The surface covered by the binder on phage antitermination protein Q from Moraxellaceae was formed by several helices and a connecting loop, and it combined tryptophan, methionine and leucine side chains with scattered charged groups. The binder was a helical miniprotein of 63 residues. All structures and effects described here came from computation, and none was measured experimentally.

Target sequence: MIDILEEWGKWSRHDWGSYSSPLYHLMRAHNPDFRTGDAYAPDITDDEAMRVSAIVCDLARHNKVLAEVLKRRYINNMSLRQISRYYLTPLEYPAQASLSWHDKNKKRVHPQVTARLLEEAEKYVRSRL

Starting binder sequence: PTLVERIAPMNPKEVAEVVQALLTKDAGEDAPKIDVEKVEKWSPEEFRKFRKLAVYLALFIGN

Structure prediction before any mutation:
Amino acid sequence: MIDILEEWGKWSRHDWGSYSSPLYHLMRAHNPDFRTGDAYAPDITDDEAMRVSAIVCDLARHNKVLAEVLKRRYINNMSLRQISRYYLTPLEYPAQASLSWHDKNKKRVHPQVTARLLEEAEKYVRSRL
Amino acid sequence: PTLVERIAPMNPKEVAEVVQALLTKDAGEDAPKIDVEKVEKWSPEEFRKFRKLAVYLALFIGN
């Protein structure tokens, strides 16, 4: 069964070649694991992918955090742990920016919180397809 | 309508203007400049990729 959100992620990463050099650097900055050479073409049309993108933009108006978690999971291909560490923890605890990640006193957003946010974001998008 | 929905029917010049506006929003006066003359000469496939760029920028900058 085709997962439209996984395919939307593939579409967003696919076929950026040398034409997209400025975009490539932007995408690498947001996702260290991003690969422009993904050999697998998405199994959705441009129209379908643009519809998902429109719903995600609408989600961002409703709840920016949900849209950001969804984009990081599916477009940037980040794990729940990476989203928790690099997005949600700094957002929740900005005063800790100077602390090492390994500092025993550093407060952290648990990946289970990220998982619940991701599920909510997925429900928002899937219900509007 | 969302910016993505507005981008869908745009011609190459319109898309170039959106991309330029989004890049300027992100980087100010240091933003890369889009060469409109080259955009008008693009093949349908080159334009399709450029429109994908506009959608991507809308998702990450334009909200």
């Amino acid at each position: 069964m085709i997962d439209i959100l996984e395919e939307w992620g593939k579409w967003s990463r696919h076929d950026w070649g040398s034409y997209s050099s400025p975009l490539y650097h932007l995408m690498r900055a947001h996702n260290p694991d991003f690969r422009t050479g993904d050999a697998y073409a998405p199994d959705i049309t441009d129209d379908e992918a643009m519809r998902v993108s429109a719903i995600v933009c609408d989600l961002a108006r409703h709840n920016k955090v949900l849209a950001e978690v969804l984009k990081r999971r599916y477009i940037n291909n980040m794990s729940l742990r990476q989203i928790s560490r690099y997005y949600l923890t700094p957002l929740e605890y900005p005063a800790q920016a100077s602390l090492s990640w390994h500092d025993k006193n550093k407060k952290r957003v648990h990946p289970q919180v990220t998982a619940r946010l991701l599920e909510e974001a997925e429900k928002y998008v899937r219900s509007r397809l | 309508p969302t910016l993505v929905e507005r981008i869908a029917p745009m011609n190459p010049k319109e898309v170039a203007e959106v991309v330029q506006a989004l890049l300027t929003k992100d980087a100010g006066e240091d933003a890369p400049k889009i060469d409109v003359e080259k955009v008008e000469k693009w093949s349908p496939e080159e334009f399709r990729k450029f429109r994908k760029l506009a959608v991507y920028l809308a998702l990450f900058i334009g909200n």

In the starting model, the binder's fourth helix made most of the contacts, reaching from target D15 and D46 past W11 and W16 to K71 and I75, while its first helix lay against target A54 and C57. Each variant was built on and compared with the best design so far, called the reference. Residues below belong to the binder unless assigned to the target.

The variant K52->F + L53->Y + A58->L had much lower predicted affinity than the starting design. K52 had hydrogen-bonded to the backbone of target W11 and H14, L53 had rested against target W16 and L23, and A58 had grazed target C57. The variant could not be placed reliably on the target. Phenylalanine cannot donate lysine's hydrogen bonds, although added bulk at any of the three sites may also have mattered.

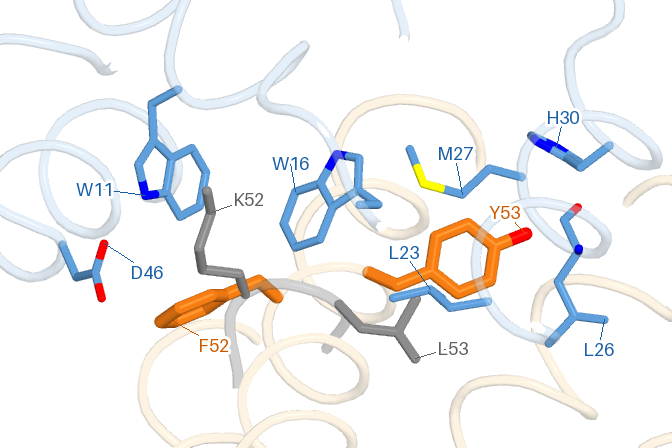
K52->F + L53->Y near target W11, W16 and L23, with old side chains in gray, new ones in orange and target residues in blue. Only one of the repeated predictions is pictured each time, with dashes for its possible hydrogen bonds; the discussion ignores those that don't recur across predictions.

With L59->K + N63->D, computed binding went down sharply. L59 had sat among target W8, S53, V56 and K71, and the terminal N63 had touched target A60. No dependable model of the complex emerged, but a charge in the largely nonpolar site of L59 was a plausible cause.

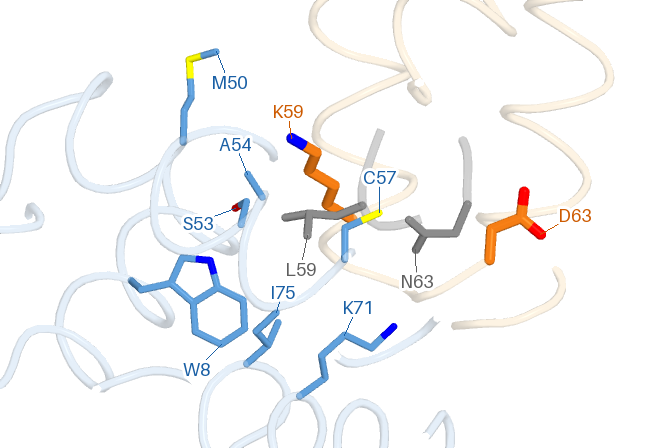
L59->K + N63->D with target W8, S53, C57 and K71.

T2->S + Y56->I improved predicted binding and became the reference. Y56, in the fourth helix, had contacted target M27, whereas I56 reached target S12 and W16 as well. Nearby, V55 gained target M50, while L59 stopped packing against target K71. At the N terminus, S2 only skimmed the target C57 on which T2 had rested. A compact aliphatic residue may have seated the helix better than tyrosine, though neither change was tested alone.

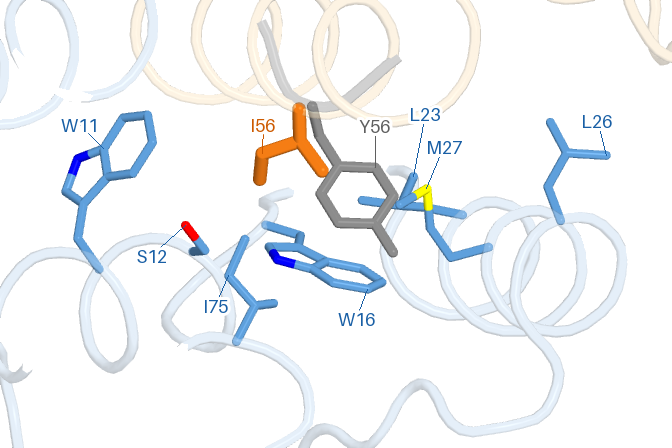
Y56->I among target S12, W16 and M27.

I56->T + F60->K was expected to be a much weaker binder. T56 kept target W16 and M27 but lost S12. F60 had spanned target M27, N31, K71 and I75, of which K60 retained only N31. Both changes made the end of the fourth helix more polar, probably at the expense of hydrophobic burial.

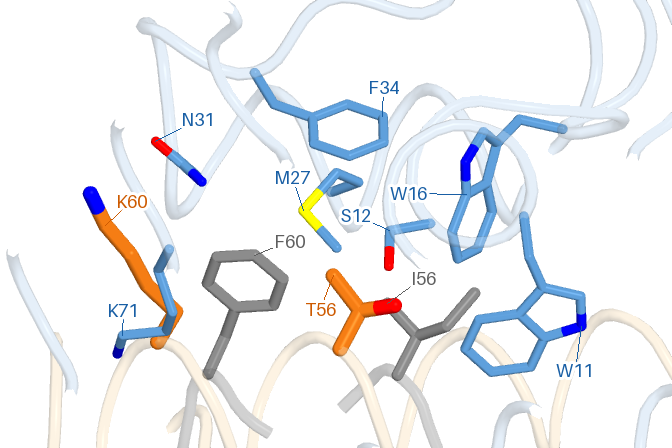
I56->T + F60->K with target W16, M27, N31 and K71.

Predicted affinity was lower for L23->V + K52->N + N63->W. V23 still met target L26, and position 63 had no stable partner before or after. N52 stayed against target W11 but exchanged the hydrogen bonds to the backbone of target W11 and H14 for one to target D46. The shorter side chain's loss of those bonds seemed the likeliest cost, and new contacts elsewhere did not compensate.

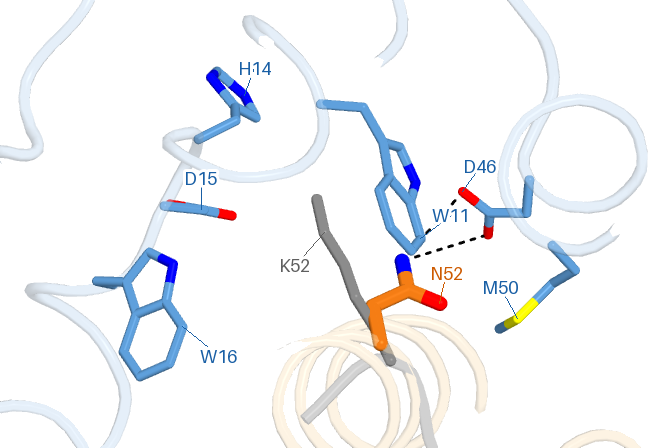
K52->N beside target W11, H14 and D46.

For S2->Y + K38->Y + K49->M, predicted binding was reduced. Y2 added a hydrogen bond to target D58 and leaned on target R61, while position 38 stayed out of the interface. M49 spread over target D15, W16, Y19 and L23 but could not form lysine's salt bridge to D15. Losing that charge may have contributed; the additional packing did not account for the outcome.

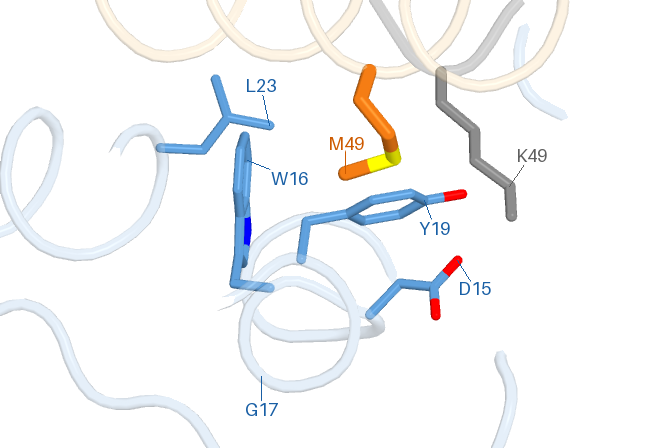
K49->M near target D15, W16, Y19 and L23.

S2->T + W42->M + I56->V left predicted binding essentially unchanged, and the reference was kept. T2 returned to target C57, and M42 took over the tryptophan's contact with target Y19. V56 held target S12, W16 and M27 and added W11, suggesting that either branched aliphatic residue suited this site.

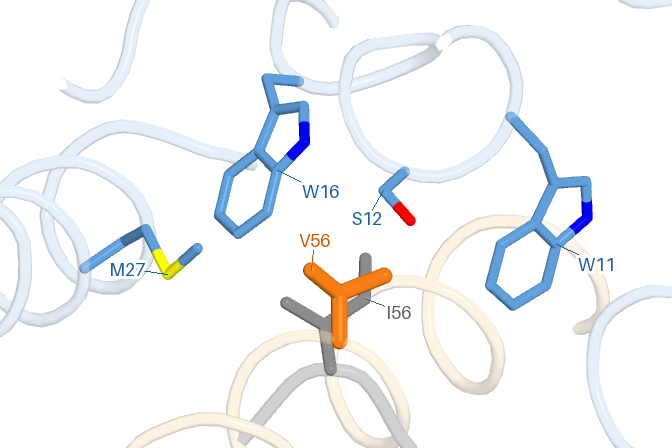
I56->V among target W11, S12, W16 and M27.

Computed binding fell steeply with I56->E + F60->I. The original residues had both contacted target M27, with I56 also against target W16 and F60 against target I75. The variant's position on the target was uncertain. Burying a carboxylate among these nonpolar groups would be costly, and removing the aromatic ring may have added to the loss.

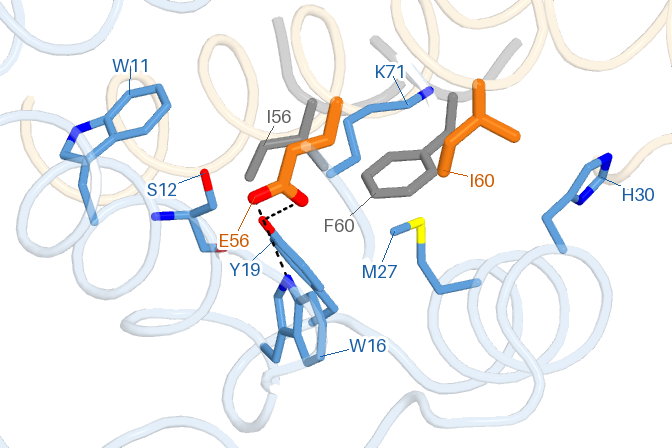
I56->E + F60->I with target W16, M27 and K71.

D26->E + L53->M had about the same predicted affinity as the reference. In the second helix, D26 had hydrogen-bonded to target H30, whereas E26 lay against target L26. M53 preserved leucine's contact with target L23 and extended to target W16. The salt bridge to target D15 passed from K49 to K52, so gains and losses may have balanced.

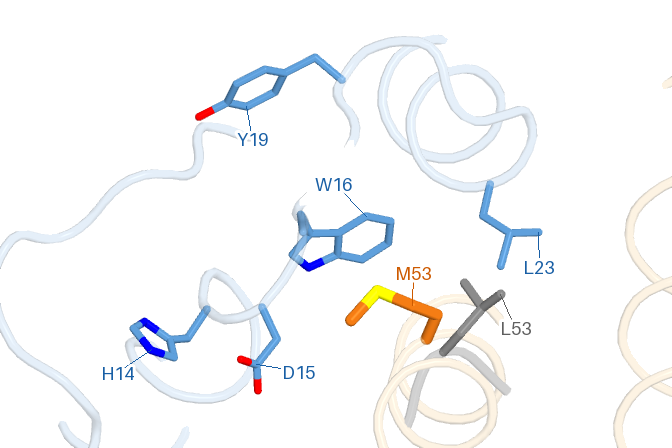
L53->M beside target W16 and L23.

E5->D + L53->M made no appreciable difference to predicted binding. The shorter D5 nearly lost contact with target A54, M53 touched target D15 and W16 in addition to L23, and K49 lost its salt bridge. Methionine again appeared an acceptable hydrophobic substitute for leucine, without evident advantage.

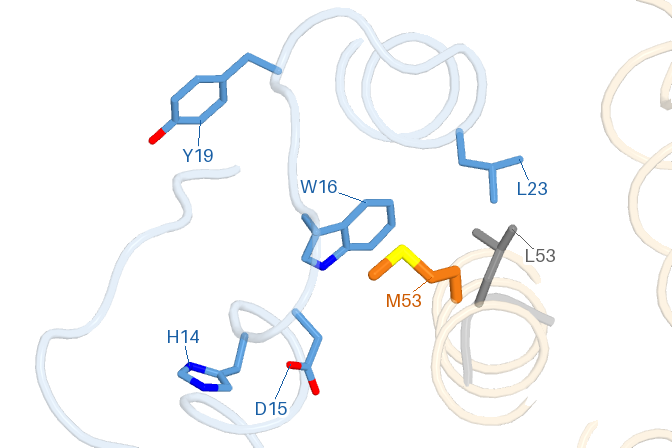
L53->M with target D15, W16 and L23.

The variant K49->Y + K52->Q was expected to be a weaker binder. Y49 left target D15 and G17 for S18 and F34, giving up the salt bridge. Q52 retained the hydrogen bonds to the backbone of target W11 and H14, so these alone did not preserve predicted affinity. Removing two positive charges near target D15 and D46 offered a reasonable explanation.

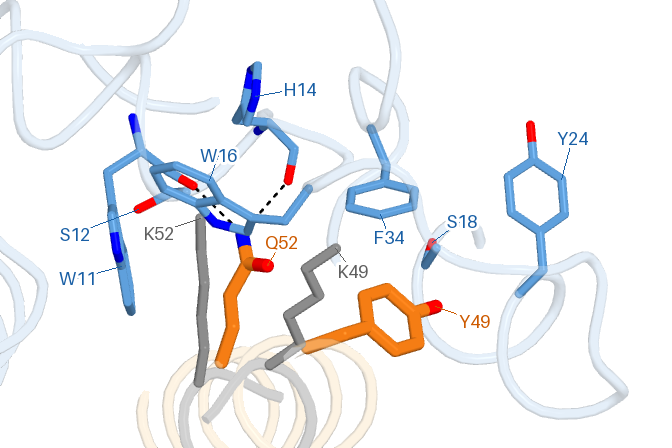
K49->Y + K52->Q near target W11, H14, S18 and F34.

Predicted binding held roughly steady with P32->D + D35->G. Both loop residues had been marginal, P32 brushing target L26 and D35 target Y19. D32 now met target P22, and G35 had no lasting contact. Elsewhere, K52 replaced K49 as the partner of target D15, and V55 lost target W11. The loop seemed tolerant of substitution.

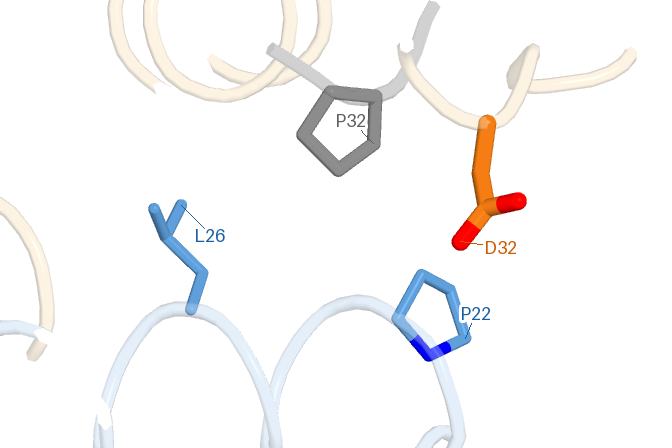
P32->D beside target P22 and L26.

For L23->M + I61->K, computed binding stayed about level. M23 kept target L26 and added H30, while K61 maintained isoleucine's contact with target H30 and hydrogen-bonded to its backbone. These additions brought no net benefit, perhaps because a hydrogen bond at the rim of an interface competes with water.

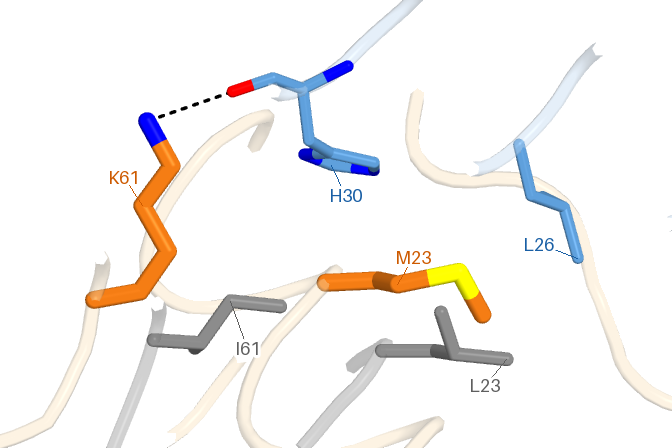
L23->M + I61->K against target L26 and H30.

V55->W + I56->K + I61->M greatly reduced predicted binding. V55 had fitted against target W11 and M50, I56 against target S12, W16 and M27, and I61 against target H30. With no trustworthy arrangement for the variant, the cause could only be inferred: crowding at position 55, a buried charge at position 56, or both.

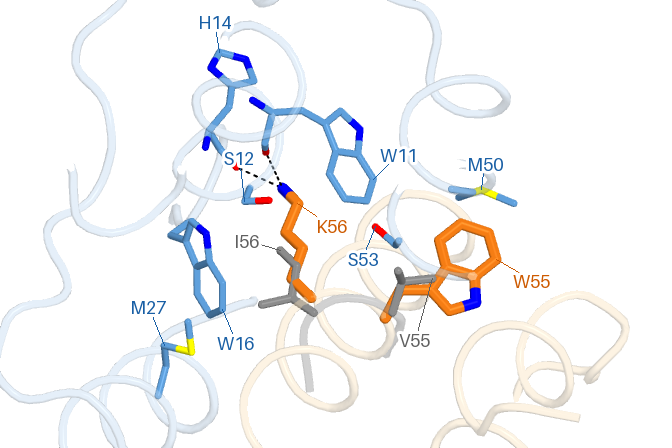
V55->W + I56->K among target W11, W16, M27 and M50.

Predicted affinity was far lower with D26->L + V55->Y, and the new contacts could not be established. Leucine could not reproduce the hydrogen bond from D26 to target H30, but that bond had been lost without penalty in the variant containing E26. Suspicion therefore fell on the tyrosine, probably too large for valine's place by target W11 and M50.

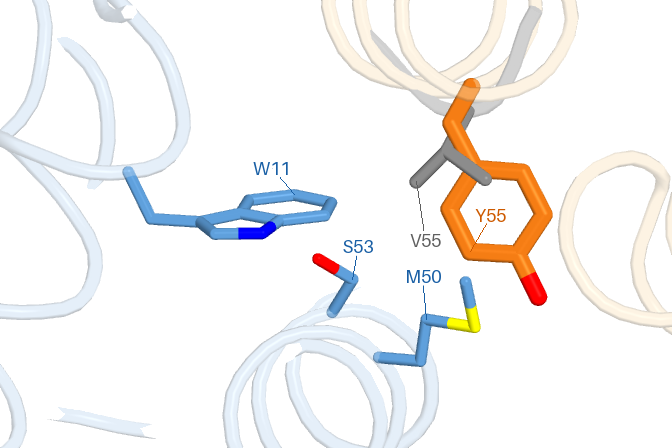
V55->Y near target W11, M50 and S53.

S2->Q + K38->L + V55->L was expected to bind much more weakly. S2 had made only glancing contacts around target C57, and K38 no steady ones, leaving V55 as the only firmly engaged residue of the three. No reliable complex was obtained. Even leucine may have been too large or differently shaped for this site, although position 55 was never changed alone.

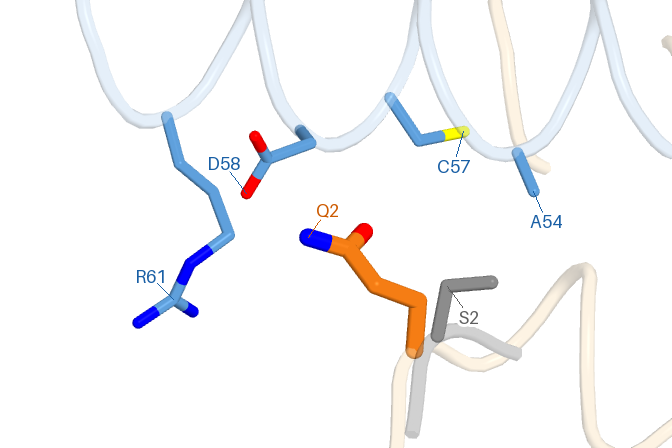
S2->Q near target A54, C57, D58 and R61.

Computed binding went down with V4->G + A8->S, both in the first helix. V4 had covered target M50, S53 and A54, and glycine held none of them, while position 8 remained at the fringe of target M50. Lost nonpolar contact, possibly compounded by glycine's low helix propensity, was the probable reason.

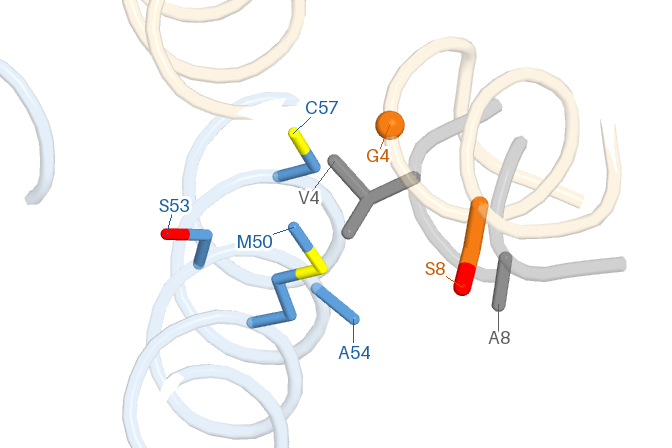
V4->G + A8->S facing target M50, S53 and A54.

A27->N + D30->L + W42->F had higher predicted affinity and was carried forward as the reference. Positions 27 and 30 had no persistent target contact before or after. W42 had lain on target Y19, whereas F42 merely brushed target S18, and F60 lost its contact with target K71. The contacts did not explain the gain; an indirect effect on the binder's loops or net charge was possible.

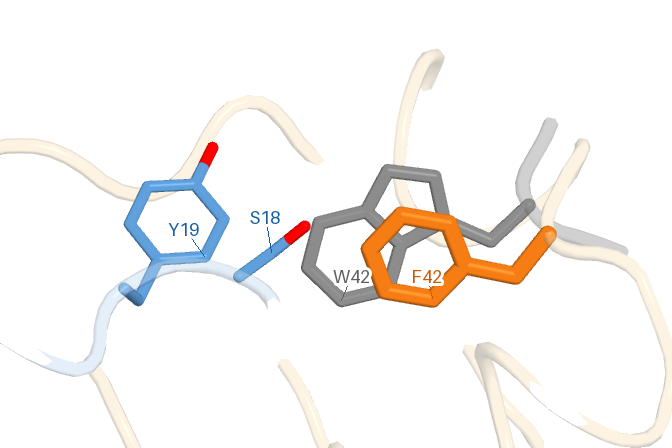
W42->F beside target S18 and Y19.

With S2->T + K52->Y, predicted binding was strongly reduced. Position 2 touched target C57 in both designs. Y52 lay against target W11, W16, D46 and M50 but lacked lysine's hydrogen bonds to the target backbone. K49 also lost its salt bridge to target D15, and R48 its packing against target D46. Since T2 had been tolerated earlier, the aromatic ring had probably disrupted this polar cluster.

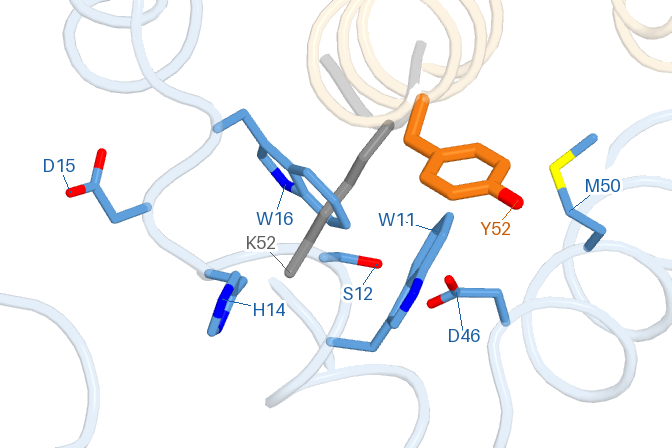
K52->Y among target W11, H14, W16, D46 and M50.

The best design overall carried T2->S + A27->N + D30->L + W42->F + Y56->I, and its predicted affinity was much higher than that of the starting design.

Final binder sequence: PSLVERIAPMNPKEVAEVVQALLTKDNGELAPKIDVEKVEKFSPEEFRKFRKLAVILALFIGN

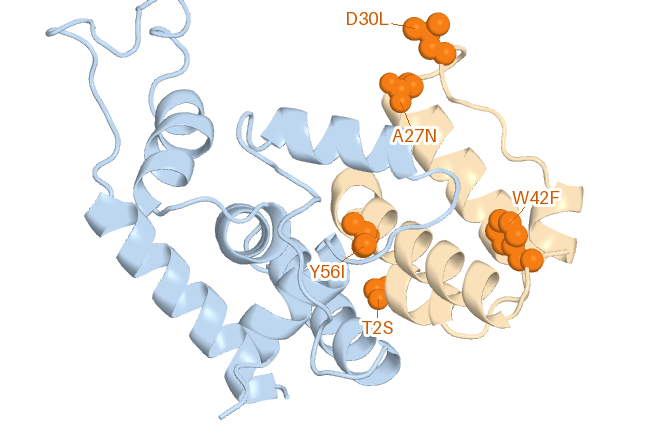
The final complex, with the target in pale blue, the binder in pale orange and side chains that differ from the start as orange spheres.

Taken together, the predictions favored a fourth helix with a positively charged segment followed by a closely fitted hydrophobic one. In the confidently modelled final complex, R48 and K49 paired with target D46 and D15, and K52 bonded to the backbone of target W11 and H14. Every variant that replaced either lysine had lower predicted affinity, most markedly those with an aromatic residue at position 52. Further along, the preferred residues were leucine or methionine at 53 against target L23, a small valine at 55 by target W11 and M50, and isoleucine or valine at 56 near target S12. Leucine at 59 against target W8 and V56 and phenylalanine at 60 against target M27 and I75 completed this face, supported from the first helix by V4.

Because changes always came in combination, these preferences remained inferences. The predictions argued against enlarging position 55, putting charge at 56, 59 or 60, and removing the side chain at 4. Peripheral positions such as 5, 23, 32, 35 and 61 were more permissive, and the combination of N27, L30 and F42 was favored despite making little direct contact with the target.